Q: What makes this site hard to bind? The target is a cupin type-2 domain-containing protein from Pseudomonadota, and the binder is a nanobody.
Target sequence: MSAANLLSPLPTAMPDEIVDTLLQHAALRIERIVSRGQHSAPDFWYDQDQAEWVLLIQGAARLEFAQRMVSLQAGDYLHIAAHEKHRVDWTDPEQDTVWLAVFY
Starting nanobody: QVQLQESGGGLVQAGGSLRLSCTVSGRILSNHAVGWFRQAAGKGREFVAAMIWSGSSAYHTDSVKGRFTISKDSAKNTMYLQMNSLKPEDTAVYYCAHSKNYRSFYYESYIDNWGQGTQVTVSS

A: The site mixes chemistries that want different partners. Acidic residues (D16, E17, E31, D43, D47, D49) sit near basic R29 and K85, and among them lie the aromatics F44, W45, Y46 and F103. A binder has to answer the charges without burying unpaired ones, and cover the aromatics without clashing. Residue numbers simply count along each chain, not by an antibody scheme. The structures here are computed, and so are the verdicts: a prediction model's rating of the interface decides each one, not a laboratory measurement. Whether any of these nanobodies really binds is unknown.

Q: Where does the starting design make its contacts?

A: Mostly through CDR3. Binder N101 and S104 hydrogen-bond to target D16, Y102 to E31, and R103 forms a salt bridge with E17 while resting on V19 and I33. Y106 and Y107 lie near A41, and Y110 reaches P15 and D16. CDR1 and CDR2 add smaller contacts. This is the first working design.

Q: The first candidate is Y102->L + S104->G + Y110->L, all in CDR3. Y102 bonds to E31 and covers Y46, S104 bonds to D16, and Y110 bonds to the backbone of P15. What happens?

A: The modelled interaction gets weaker, so the working design stays. The model gives no reliable placement, so new contacts can't be read. All three replacements remove side-chain hydrogen-bonding groups, a likely cost beside acidic residues, but their effects can't be separated.

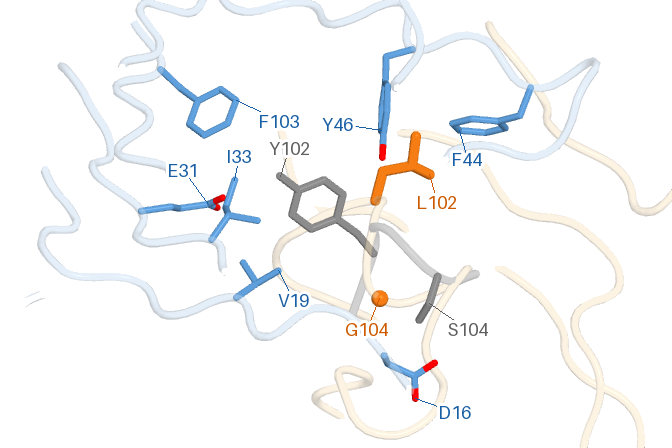
Y102->L and S104->G near target residues D16, E31 and Y46, with old side chains gray, new ones orange and the target's residues blue. In every panel, a dashed line is a polar contact in that particular model; a bond that most other predictions lack is treated as absent in the text.

Q: Next, N31->H + Y102->W + Y110->N. N31, in CDR1, hydrogen-bonds to T21; the two tyrosines have the roles just described. Does an aromatic at 102 suffice?

A: This candidate scores below the working design, which is kept. Again the predicted pose is too uncertain to show contacts. W102 stays aromatic but lacks tyrosine's hydroxyl, which may matter near E31; the other two replacements could be equally responsible.

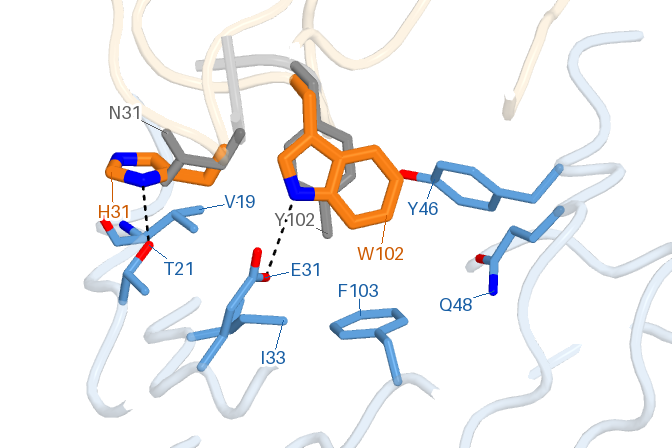
N31->H and Y102->W, shown with target residues T21, E31 and Y46.

Q: Then S56->I + N101->D + Y107->L. S56, in CDR2, contacts Q50; N101 bonds to D16 and to the backbone of E17; Y107 rests on A41.

A: The candidate is predicted to destabilize the complex, and nothing is carried forward. There is no trustworthy pose to inspect. A plausible culprit is D101, which puts a negative charge near acidic D16 and E17, though it isn't tested alone.

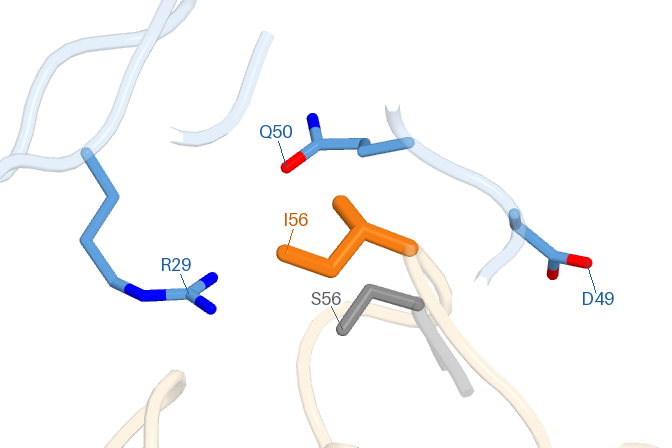
S56->I in CDR2, with target residues R29, D49 and Q50.

Q: What about S54->Y + N101->L + Y107->W? S54, in CDR2, only grazes R29, while N101 and Y107 keep the contacts already given.

A: It too rates below the working design, which remains unchanged. The placement is unclear once more. L101 cannot make N101's side-chain hydrogen bonds, a reasonable suspect, but the larger aromatics at 54 and 107 arrive with it.

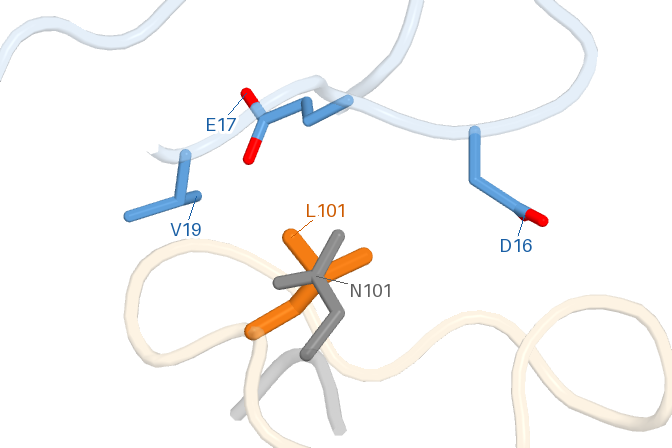
N101->L beside target residues D16, E17 and V19.

Q: Now S30->D + A58->K + Y107->R. S30, in CDR1, bonds to Q24; A58, in CDR2, has only a faint contact with D47; Y107 still rests on A41.

A: The modelled interaction gets much stronger, and all three replacements enter the working design. The nanobody shifts on the target. R107 now forms a salt bridge with D16, while D30 has no steady contact and K58 merely grazes F44. Elsewhere, I52 reaches Y46 and the backbones of G55 and S56 bond to D49 and D47, but N101 loses its bond to D16. Opposite charges at R107 and D16 probably help, though the joint change and the shift prevent firm credit.

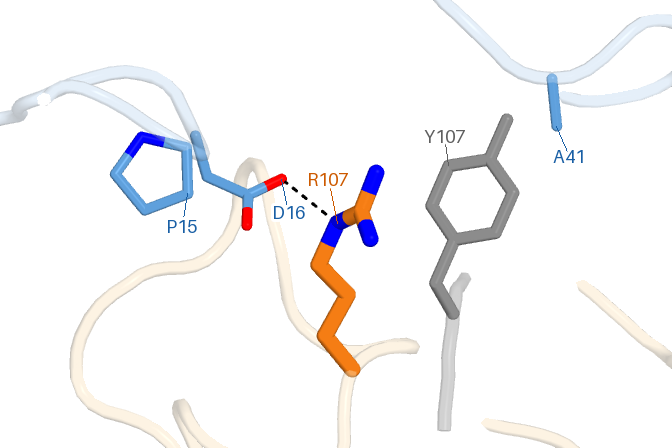
Y107->R in CDR3, near target residues P15, D16 and A41.

Q: On that design comes S56->T + Y59->V + Y106->G. S56 pairs through its backbone with D47, Y59 covers A41 and F44, and Y106, in CDR3, has slight contact with D16.

A: This scores above the working design and replaces it. The pose moves again. T56 bonds to R29 and pairs by backbone with D49; V59 covers F44, W45 and Y46; G106 lies lightly by A41 and F44. F47 also gains contact with F44, while N31 trades its bond to E31 for one to the backbone of V19. Smaller side chains at 59 and 106 may allow a closer fit, but the three changes aren't separated.

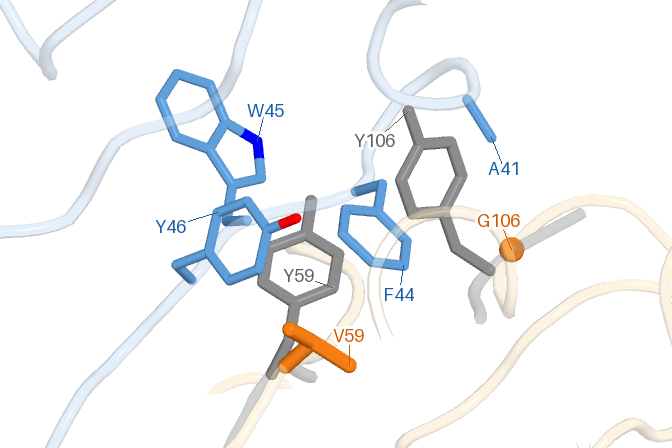
Y59->V and Y106->G, with the old binder laid onto the new pose, near target residues A41, F44, W45 and Y46.

Q: A single replacement follows: F105->V, in CDR3. F105 barely meets F44. Does giving up an aromatic ring hurt?

A: The candidate is predicted to stabilize the complex, so V105 joins the working design. V105 makes fuller contact with F44 than F105 did, I52 regains Y46, and R107 bonds to the backbone of S40. A smaller hydrophobic side chain apparently suits this spot better.

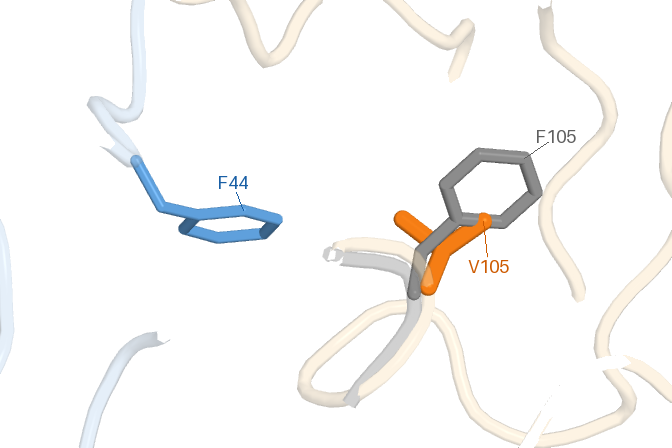
F105->V in CDR3, facing target residue F44.

Q: Next is T56->S + R107->Y. T56 bonds to D49; R107 now bonds to the backbone of H39 and S40 and rests on A41.

A: The prediction is essentially level, and the working design is retained. S56 has no steady contact, but Y107 keeps both backbone bonds and adds one to the side chain of H39. Tyrosine is also polar enough to serve here, which may explain the even result.

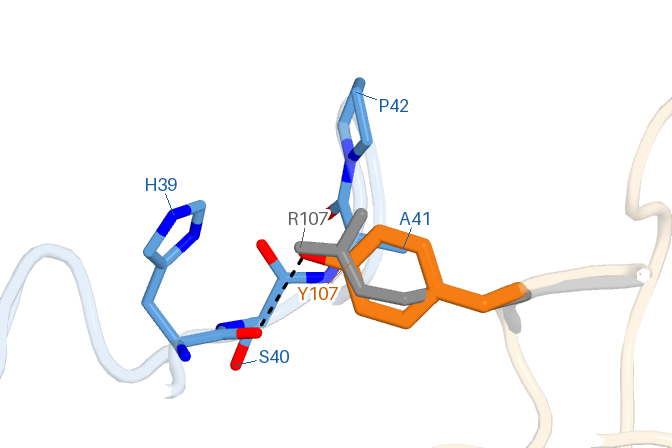
R107->Y in CDR3, with target residues H39, S40 and A41.

Q: How about I52->R + S57->I in CDR2? I52 covers Y46, and S57 contacts Q48 and bonds to the backbone of D49.

A: The pair rates higher than the working design and is adopted. I57 now covers Q48 and F103, a natural match of hydrophobic surfaces. R52 is the puzzle: it lies along R29, a like charge, so its value isn't obvious. N31 also bonds to T21 again, and H60 gains contact with D47.

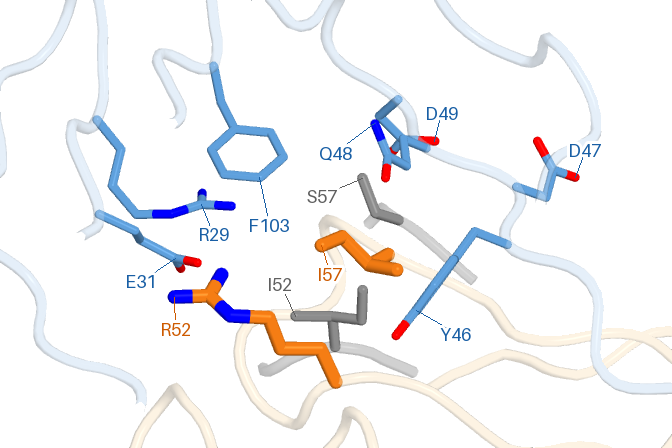
I52->R and S57->I in CDR2, with target residues R29, Y46, Q48 and F103.

Q: Then T56->S + V59->Y + R107->N. T56 pairs by backbone with D49, V59 covers F44 and Y46, and R107 holds the backbone of H39 and S40.

A: The modelled interaction gets far weaker, so the working design stands. S56 keeps the backbone pairing and Y59 still covers F44 and Y46, but N107 only skims A41. H60 loses its pairing with W45 and its contact with D47. The shorter N107 giving up R107's bonds is a likely factor, not an isolated one.

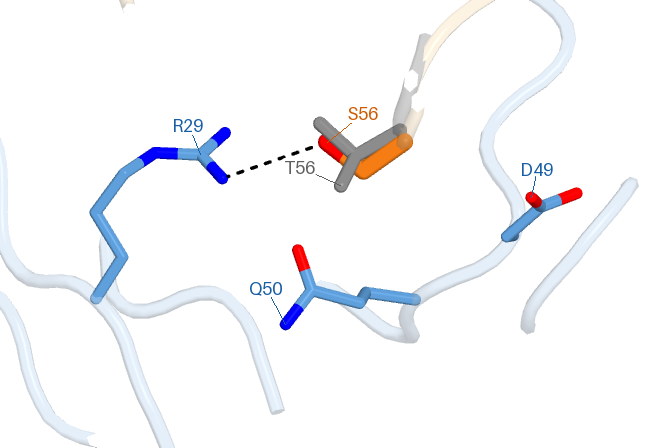
T56->S in CDR2, near target residues R29, D49 and Q50.

Q: Next, R52->L + T56->S + V105->F. R52 lies along R29, T56 pairs with D49, and V105 covers F44.

A: This candidate falls below the working design and is set aside. L52 has no steady contact, S56 keeps its pairing, and F105 is back to a marginal touch on F44. N31 loses its bond to T21 as well. The weaker contact at F44 may contribute, but the loss is shared among the replacements.

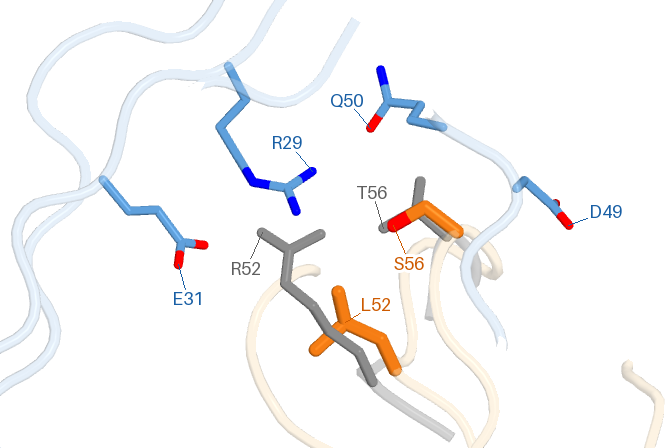
R52->L and T56->S in CDR2, with target residues R29, D49 and Q50.

Q: Consider G106->K alone. G106 sits lightly against A41 and F44 in CDR3.

A: K106 is predicted to destabilize the complex severely, and G106 stays. No dependable pose emerges, so its contacts are unknown. A long charged side chain probably suits a spot beside alanine and phenylalanine badly.

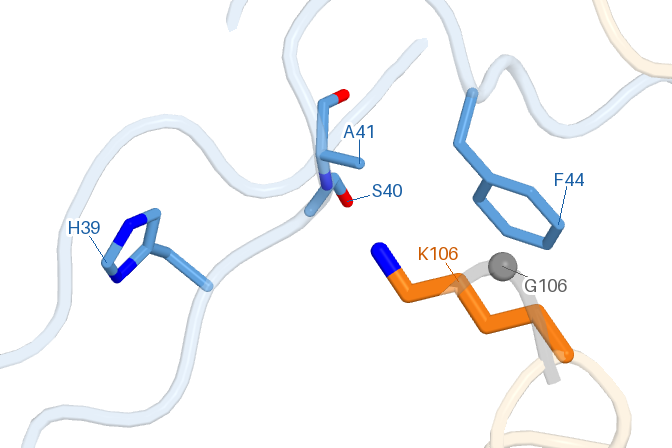
G106->K in CDR3, near target residues A41 and F44.

Q: And R52->I + T56->S + I57->S? R52 lies along R29, T56 pairs with D49, and I57 covers Q48 and F103.

A: It scores lower, leaving the working design as it was. I52 has no steady contact, S56 only brushes D49, and S57 keeps Q48 but loses F103. Small, polar serine offers F103 little hydrophobic cover, a probable part of the loss, though three positions change together.

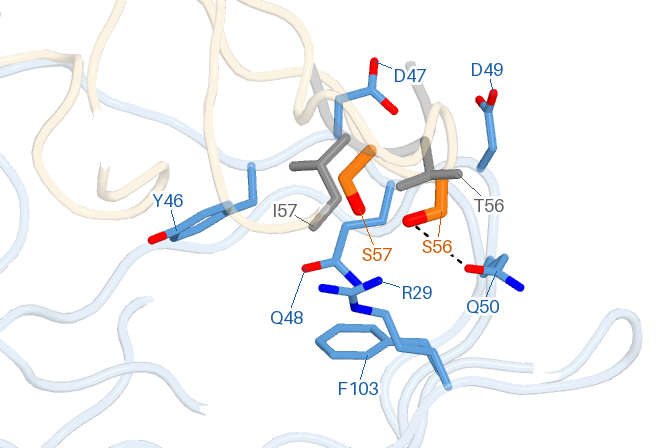
T56->S and I57->S in CDR2, with target residues Q48, D49 and F103.

Q: R103->K keeps the positive charge. R103 forms the salt bridge with E17 and rests on V19 and I33. Is the charge enough?

A: Evidently not in the model: the predicted interaction drops sharply, and R103 is kept. K103 still covers V19 and I33, but its salt bridge with E17 disappears. N31, R52 and H60 also lose contacts. The missing salt bridge is the simplest explanation.

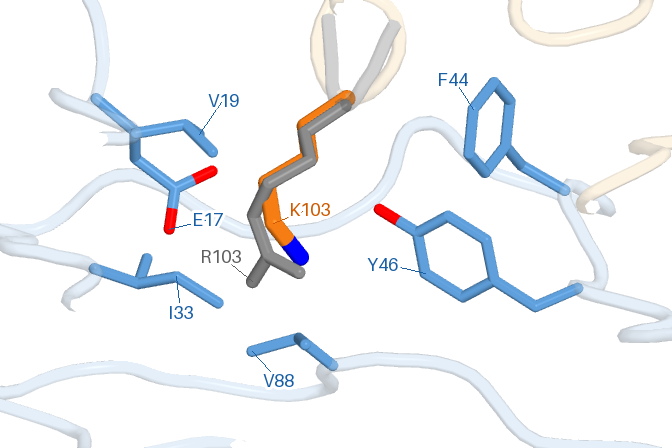
R103->K in CDR3, with target residues E17, V19 and I33.

Q: What does V59->A do? V59 covers F44 and Y46 from CDR2.

A: Almost nothing to the prediction; the working design keeps V59. A59 still meets F44 and Y46. I57 gains Y46 and Y102 gains E31, while H60 and S63 lose contacts with D47 and D43. A small hydrophobic residue seems sufficient here.

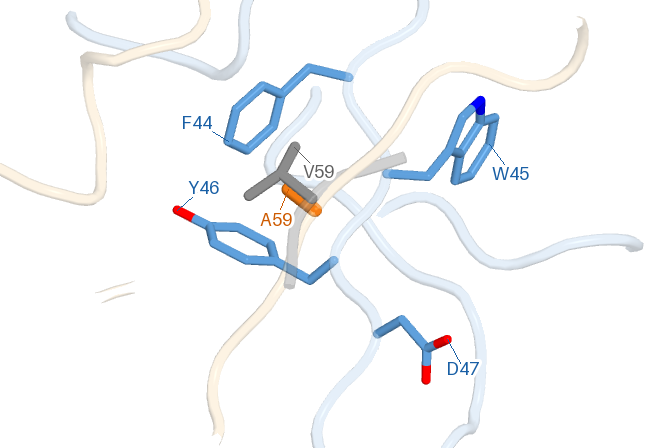
V59->A in CDR2, facing target residues F44 and Y46.

Q: Now T56->S by itself. T56 pairs by backbone with D49.

A: The two versions rate about equally, so T56 remains. S56 makes the same backbone pairing, which would explain why the side chain matters little.

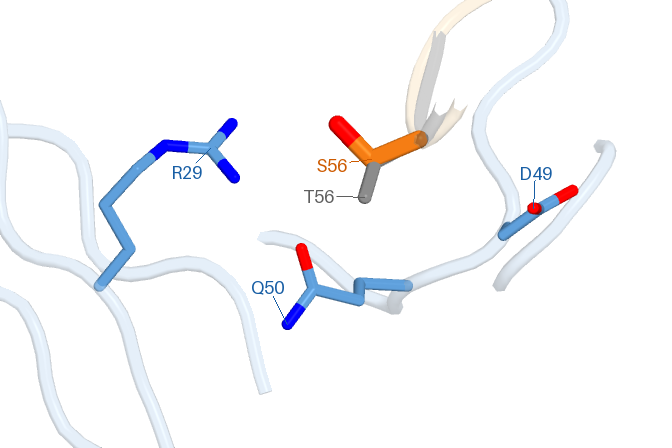
T56->S in CDR2, near target residues R29, D49 and Q50.

Q: And V59->Y alone, at the position facing F44 and Y46?

A: The modelled interaction weakens, and V59 stays in the working design. Y59 still covers both aromatics, but S63 loses its backbone bond to D43 and Y102 its contact with Y46. Tyrosine's extra bulk may disturb the neighbours. The drop is smaller than when Y59 came with S56 and N107, so Y59 alone doesn't account for that result.

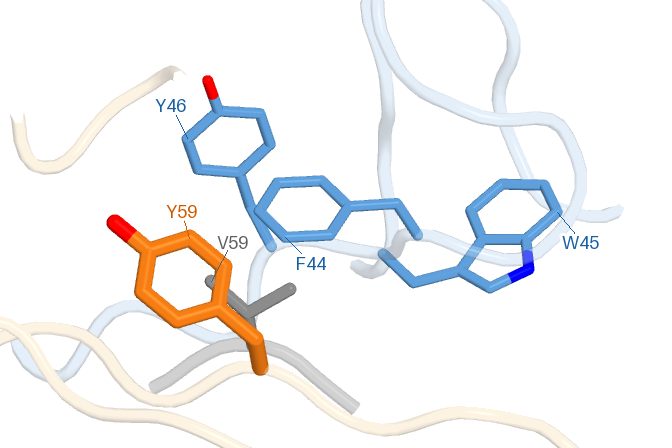
V59->Y in CDR2, with target residues F44, W45 and Y46.

Q: Take R52->F + K58->P + Y110->K. R52 lies along R29, K58 pairs by backbone with D47, and Y110 bonds to the backbone of P15 and covers D16.

A: This candidate scores far below the working design, which is unchanged. The predicted placement is unreliable. Proline is a poor fit for backbone pairing, so P58 is a fair suspect, but no replacement is isolated.

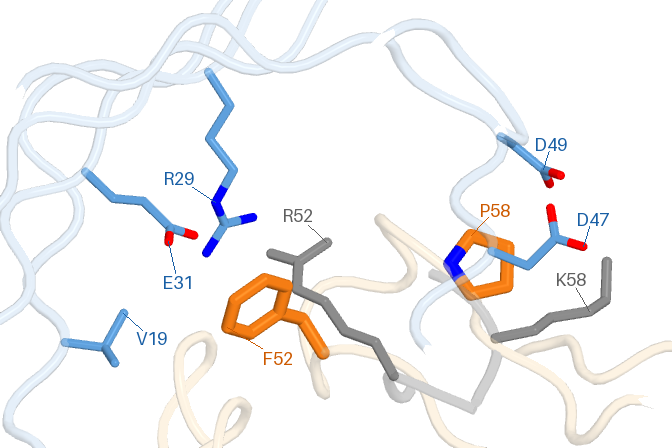
R52->F and K58->P in CDR2, with target residues R29, D47 and D49.

Q: I57->R, then. I57 covers Q48 and F103.

A: The complex is predicted to be strongly destabilized, and I57 is retained. The model offers no firm pose. Swapping a hydrophobic side chain for a charged one beside F103 is the likely problem.

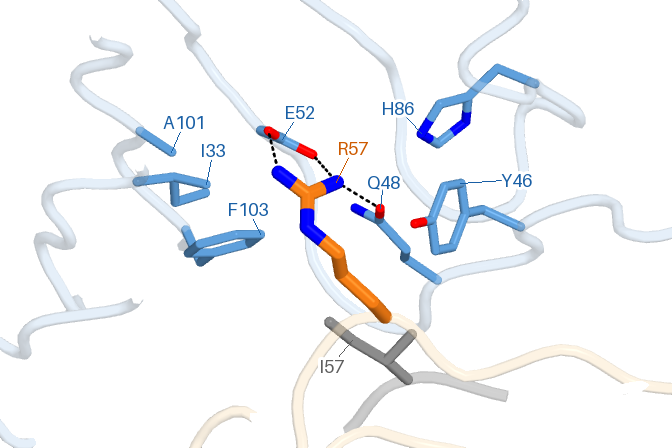
I57->R in CDR2, near target residues Q48 and F103.

Q: Which design is best overall, and how does it differ from the start?

A: It is the working design as it stood after I52->R + S57->I, and it is predicted to be far better than the start. It carries D30, R52, T56, I57, K58, V59, V105, G106 and R107.
Best design: QVQLQESGGGLVQAGGSLRLSCTVSGRILDNHAVGWFRQAAGKGREFVAAMRWSGTIKVHTDSVKGRFTISKDSAKNTMYLQMNSLKPEDTAVYYCAHSKNYRSVGRESYIDNWGQGTQVTVSS

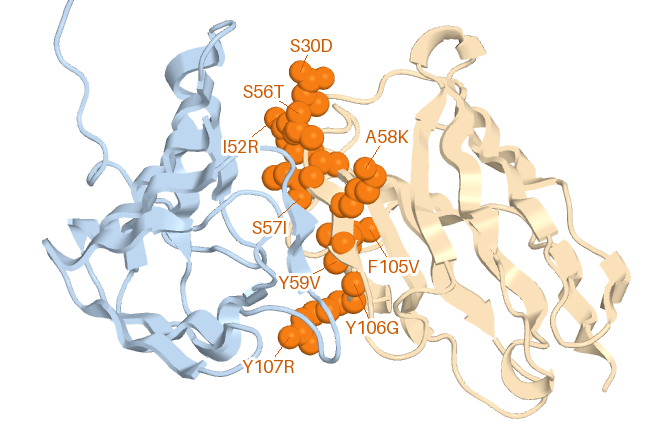
The whole final complex, with the target pale blue, the binder pale orange and the side chains that differ from the start as orange spheres.

Q: What does this target want from a binder?

A: The predictions favor arginine at 103, where even lysine loses the salt bridge with E17. They favor a hydrophobic residue at 57, against Q48 and F103; arginine there is strongly disfavored. Facing F44, valine beats phenylalanine at 105, and at 59 valine or alanine beats tyrosine. Position 106 is best left small, at least not lysine. At 56, serine and threonine are interchangeable.

Other lessons are less certain. At 107, arginine or tyrosine can hold the backbone of H39 and S40, while asparagine appears only in a much weaker combination. N101, Y102, S104 and Y110 supply polar contacts to D16, E17, E31 and P15; every candidate that changes them scores lower, but always with several changes at once. R52 arrives with I57 and is never tested alone, so its closeness to R29 remains unexplained. The separate contributions of D30 and K58 are unknown too.

In short, the predictions favor polar or positive side chains for the acidic edge, compact hydrophobic ones for F44 and F103, and avoiding bulk or unpaired charge against the aromatics.